Biochemist: A serine just past a short loop offers both its hydroxyl and its backbone to a partner. It lies in the site on our target, a thioesterase domain-containing protein.

The target sequence is MFTTVIVPRVSETDGVGHINNTTIPVWFEAGREEIFKMFTPDLSFKNWRMVIIHMEVDYVNQIYYGKEVTVYTGIERIGNTSLTIYEEIHQSGRLCAKGRSVYVNFNFETQRPEPIPDEIRKKLNEHLWRPQE

The starting 77-residue minibinder is SKNYDFSALYISDPEVLEEAVILFFASGGTLEDLLRGILVFADRGKTYTRRKVTVYDRRNDEDSVRQVYKLVAIEDN

Structure prediction before any mutation:
């Protein structure tokens, strides 16, 4: 499981002090950087692999300007060519949003999904995290 | 590929989604079309797409409504 601390910006608000729900997917993406580095260590677009093909977001509580948020990011499922990421946003110890995002290991030269290499699969297995029921 | 009956399945299942995407690209799909929300693929003589459907969720003793994607056969009327 990865943790990322984000300081909300005034431009991310709805104008009355709540964080706009359109910001939540962007914060989730910020939390995925360590996973992106597993596939593309230099984060170059020349070698980029991770293409998001599906995302689900549950908005649980409002997020307020003026306090940090923490994004928690983990691996829910490792498929053959795809990866399911489970993610949560917390503020002041309170769950505010949760999401699931599906990425494909995509080869831009062949325009096809490819199997996740074994060395990357081993790294992903170190960060397995499933939602609590 | 696996022998799914796609007309009984939901795209929220990651194994189903993975196979549907593989078949989408094998059917001539492009990444641009996929990112625009197009998911159309052929399997064993049938063509499938995703359709948004309403599901009633009765967890927590409340009637709630969710929108989910179900796979449907286009040519299986």

Structural biologist: All the structures and outcomes here are computational predictions, not experimental measurements. Binder E18, on helix 1, hydrogen-bonds to that serine, S82, and to the target backbone from N80 to S82. Along the same helix, P14 meets target R77, L17 meets I53, H54 and V102, and F25 rests against F106 and P113. On helix 2, L31 covers target V51, F106 and F108. This design is our first reference.

Biochemist: What does A26→D/E62→Y/D63→E do?

Structural biologist: It is expected to help, and becomes the reference. Binder A26 only grazes target R112, whereas aspartate forms a salt bridge with it. Binder F25 now engages R112 too, and I22 reaches target P113. Positions 62 and 63, on strand 3, make no lasting contact, so the charge pair is the likeliest cause, though it is not isolated.

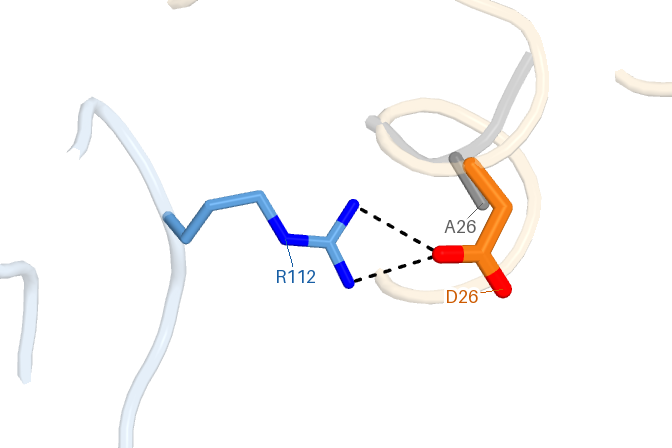
A26→D beside target R112, with the old side chain gray, the new one orange and the target blue. These views use one predicted model apiece and draw its polar contacts as dashes; the text goes by what most predictions agree on, which may be fewer bonds.

Biochemist: And E18→T/F25→W/R59→E?

Structural biologist: The calculation strongly disfavors it and finds no reliable binding arrangement. Threonine may be too short for E18's hydrogen bonds, and tryptophan may fit poorly against target F106 and P113. Binder R59 has no persistent contact to lose.

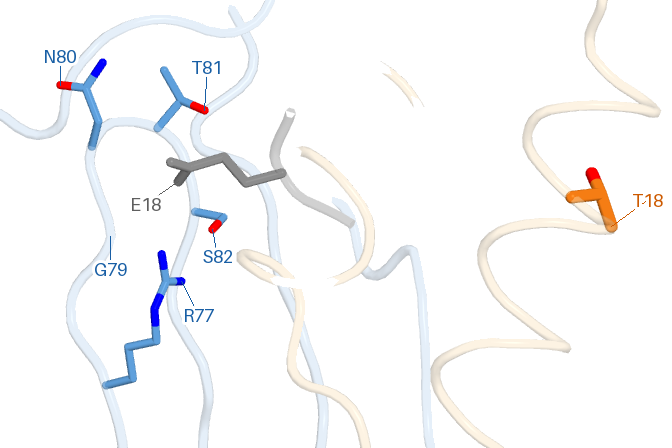
E18→T near target N80, T81 and S82.

Biochemist: How about L17→I/F25→V/L31→R?

Structural biologist: Predicted affinity decreases sharply, and the binder's placement becomes uncertain. Three hydrophobic contacts change together. Valine lacks the reach of F25's ring, and arginine would bring charge to target V51, F106 and F108, but I cannot apportion the loss.

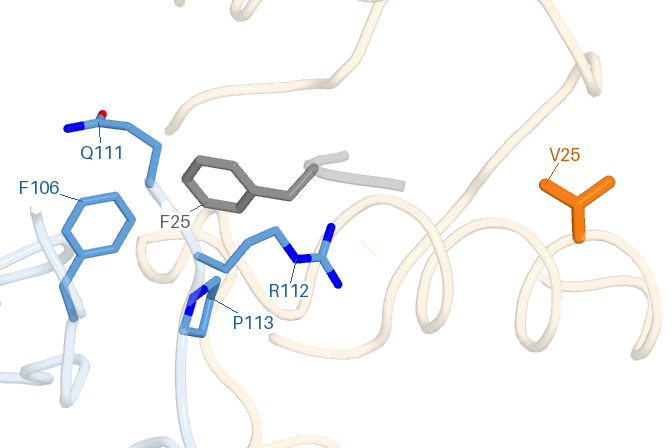
F25→V near target F106, R112 and P113.

Biochemist: What happens with E15→D/E18→K?

Structural biologist: This mutant underperforms badly in silico, with no dependable complex. Glutamate at 18 can accept hydrogen bonds from the target's backbone amides, which lysine cannot. Shortening binder E15 might also loosen its contact with target R77.

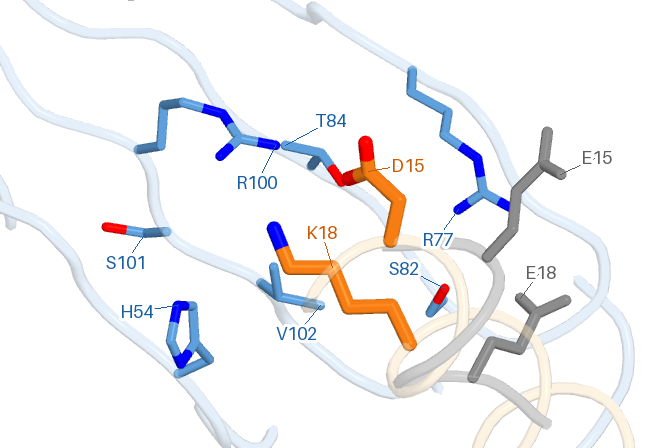
E18→K and E15→D with target R77, S82 and T84.

Biochemist: What about S7→A/A8→P/V65→E?

Structural biologist: It is expected to hurt greatly, and the binder cannot be placed with confidence. The contacts do not explain this, since neither the two loop residues nor V65 steadily touches the target in the reference.

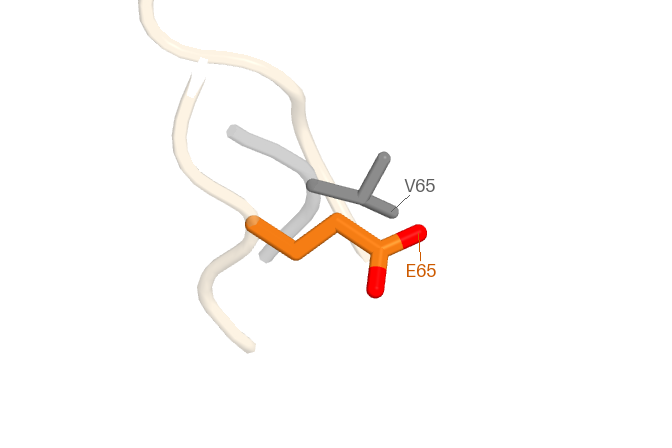
V65→E, with no target residue near enough to draw.

Biochemist: How does I22→E/F25→R/L31→H fare?

Structural biologist: It is heavily disfavored by the calculation, leaving no trustworthy pose. In the reference, these side chains cover target V51, F106, F108 and P113. Polar replacements probably suit that oily surface poorly, and arginine at 25 might also repel target R112.

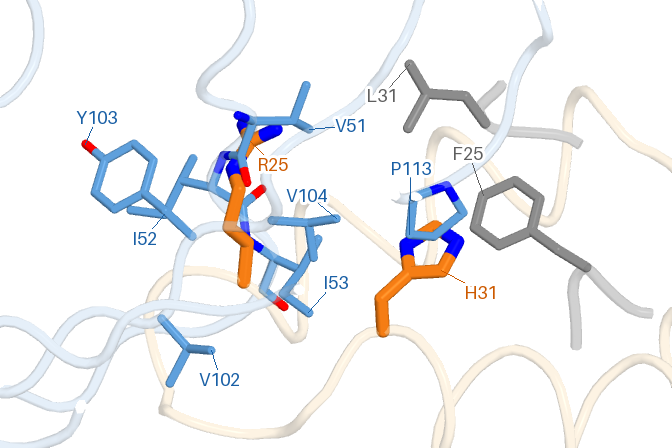
L31→H and F25→R with target V51, I53, V104 and P113.

Biochemist: And E15→R/E18→Y?

Structural biologist: Predicted affinity falls steeply, and no convincing complex emerges. Arginine would put a like charge beside target R77, while a bulky tyrosine seems unable to reproduce the carboxylate's hydrogen bonds to the loop.

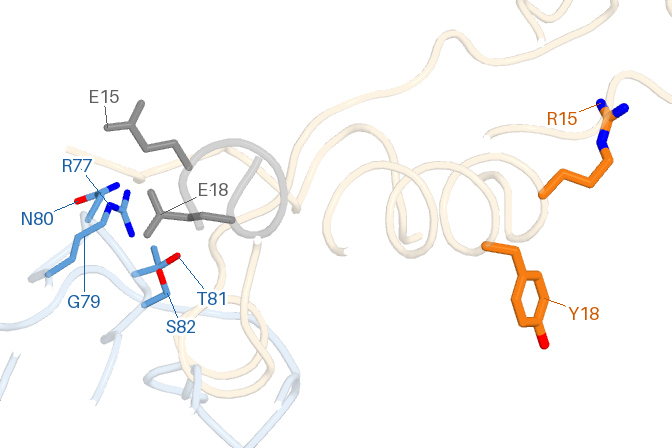
E18→Y and E15→R near target R77 and G79 through S82.

Biochemist: What does L17→G/F25→Y give?

Structural biologist: A large decrease in predicted affinity, with the binding geometry unresolved. Glycine removes the side chain lying against target I53, H54 and V102 and may destabilize helix 1. Tyrosine adds only a hydroxyl, but its effect cannot be separated here.

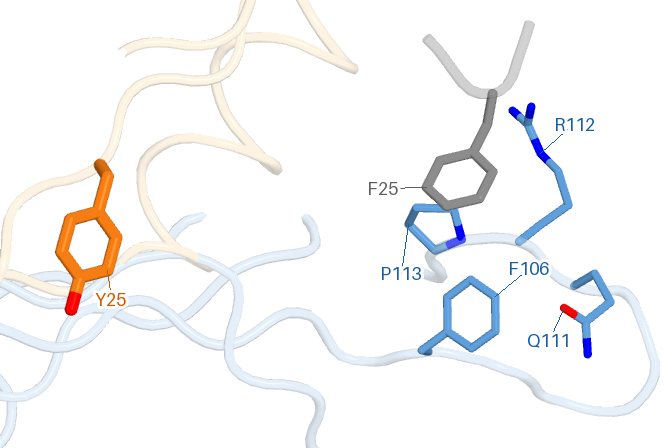
F25→Y beside target F106, R112 and P113.

Biochemist: How about P14→W/E18→N?

Structural biologist: It falls far below the reference in silico, without a credible placement. Asparagine is shorter than glutamate and neutral, so it may hold the target loop poorly. Tryptophan could also crowd target R77, where proline sits in the reference.

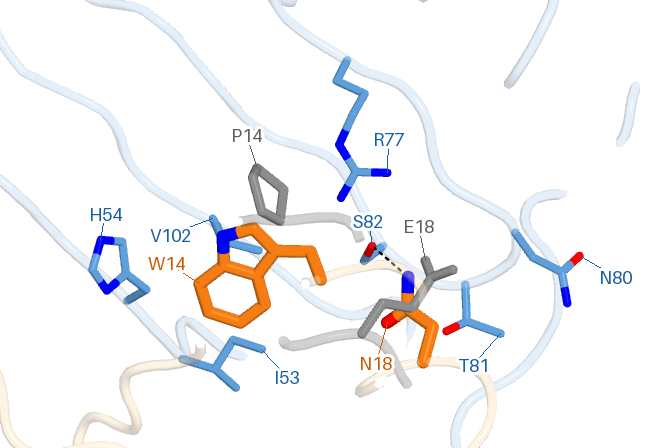
E18→N and P14→W with target H54, R77, N80 and S82.

Biochemist: What happens with Q67→Y/K70→E?

Structural biologist: Predicted affinity increases greatly, and this becomes the reference. Binder Q67 has no stable contact, but Y67 lies against target M55, pairs with its backbone and hydrogen-bonds through its own backbone to H54. Binder Y62 also reaches target D58 and Y59, suggesting that strand 3 settles along the edge of the target's sheet. Helix 1 shifts its contacts: P14 trades target R77 for V102, L17 leaves V102, and I22 leaves P113. Position 70 makes no steady contact, yet either change could be responsible.

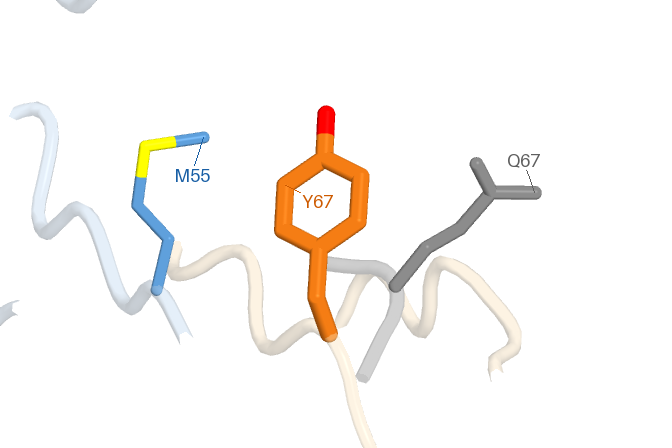
Q67→Y beside target M55.

Biochemist: And R50→Y/V65→E?

Structural biologist: The calculation favors it, so both changes join the reference. Position 65 keeps its backbone pairing with target V57 and replaces packing against Y59 with a hydrogen bond. Binder R50 only brushes target I53, and Y50 has no lasting contact. Elsewhere, binder E15 gains a salt bridge to target R77, while R66 loses one to target E56. V65→E also appears in an earlier, disfavored mutant, so its accompanying changes or the seating of strand 3 presumably matter.

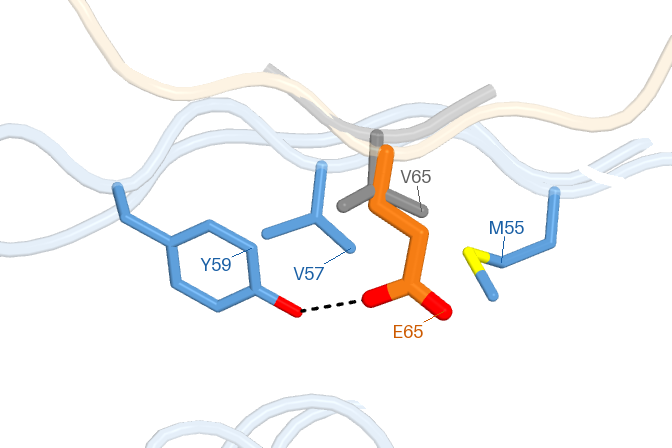
V65→E with target M55, V57 and Y59.

Biochemist: What about D33→A/I38→T?

Structural biologist: Predicted affinity is essentially unchanged, and the reference stays. Neither position engages the target before or after. Binder Y69 picks up packing against target I53, to no evident benefit.

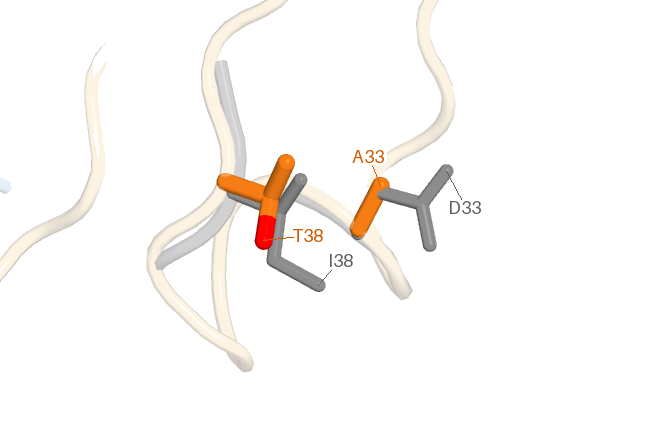
D33→A and I38→T, with no target residue near enough to draw.

Biochemist: How does E15→W/L31→V do?

Structural biologist: It comes out about level in silico and is not kept. Tryptophan gives up the salt bridge but lies against target R77 and G79. Valine retains target F106 while losing V51 and F108. A smaller hydrophobic residue may be adequate at 31, or the two changes may offset each other.

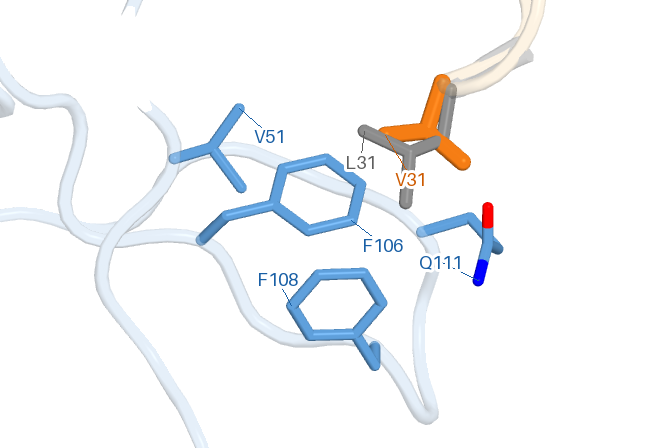
L31→V with target V51, F106 and F108.

Biochemist: And E18→L/D26→E?

Structural biologist: That pair is expected to hurt. Leucine still touches target S82 but loses the hydrogen bonds. Glutamate at 26 keeps the charge, yet only skims target R112, and binder F25 also loses its packing there. Side-chain length may therefore matter for that salt bridge, although either change could account for the decline.

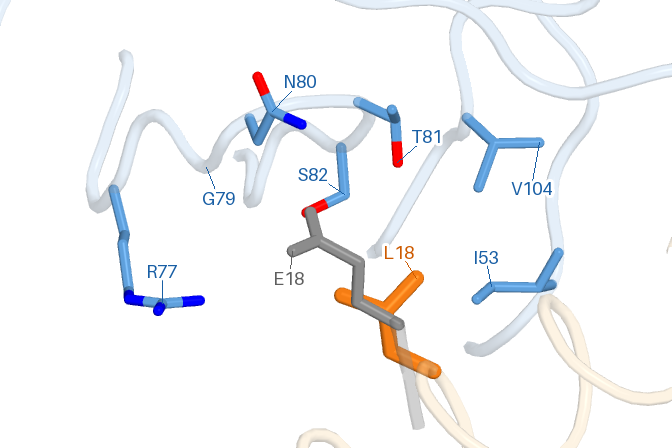
E18→L near target N80, T81 and S82.

Biochemist: What does L17→W/Y62→S/Y67→S do?

Structural biologist: It is strongly disfavored by the calculation. Binder S67 keeps the backbone hydrogen bonds but loses the ring's packing against target H54 and M55. S62 gives up target D58 and V60, and W17 meets H54 instead of I53. Binder S64 and Y69 also lose hydrogen bonds. Thinner packing along the strand, extra bulk at 17, or both could be the cause.

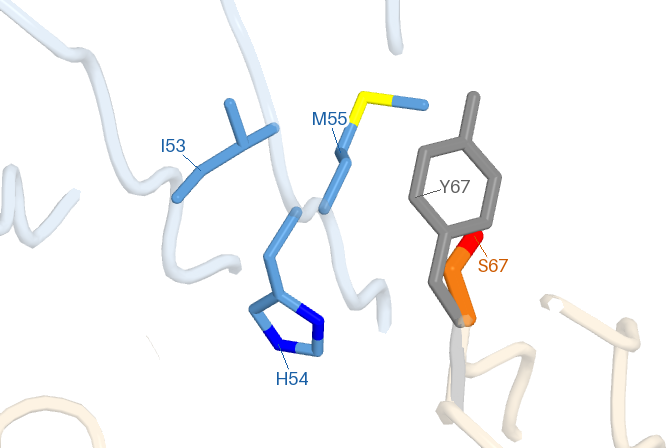
Y67→S with target I53, H54 and M55.

Biochemist: How about E63→L/Y67→Q/E70→A?

Structural biologist: The calculation shows no real preference, so the reference stands. Binder L63 keeps the backbone pairing and packing with target Y59. Q67 preserves the backbone bonds, still lies against target M55 and adds a hydrogen bond to its backbone. Neither Y67 nor E70 therefore seems essential in this background, despite the large predicted gain when they enter together.

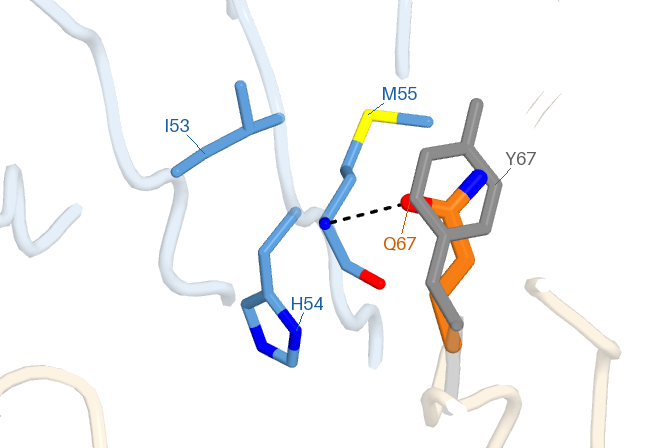
Y67→Q with target I53, H54 and M55.

Biochemist: Which design is best overall?

Structural biologist: The one carrying A26→D/R50→Y/E62→Y/D63→E/V65→E/Q67→Y/K70→E. It far outperforms the start in silico, and its interface is confidently predicted.

Its sequence is SKNYDFSALYISDPEVLEEAVILFFDSGGTLEDLLRGILVFADRGKTYTYRKVTVYDRRNDYESERYVYELVAIEDN

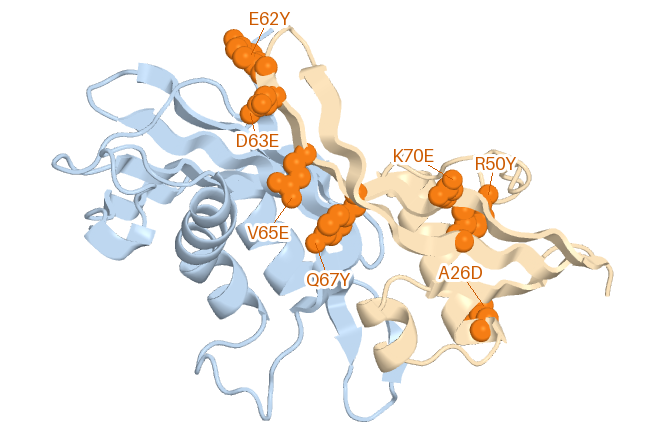
The final complex, with the target pale blue, the binder pale orange and side chains that differ from the start as orange spheres.

Biochemist: So what does this target want from a binder?

Structural biologist: On helix 1, the predictions favor glutamate at 18 for target N80 through S82, and aspartate at 26 for target R112. Every mutant replacing E18 is disfavored, though each carries other changes. They also favor hydrophobic cover: leucine at 17 on target I53, phenylalanine at 25 against F106 and P113, and leucine or perhaps valine at 31 beside F106. The salt bridge from binder E15 looks replaceable.

Strand 3 is favored when it extends the target's sheet, with binder 63, 65 and 67 pairing to the backbones of target Y59, V57 and M55. Side chains there have more latitude: tyrosine at 62, glutamate or leucine at 63, glutamate at 65, and tyrosine or glutamine at 67 all fit. The predictions argue against removing the carboxylate at 18, putting charge on the hydrophobic patch, using glycine or tryptophan at 17, and trimming both 62 and 67 to serine.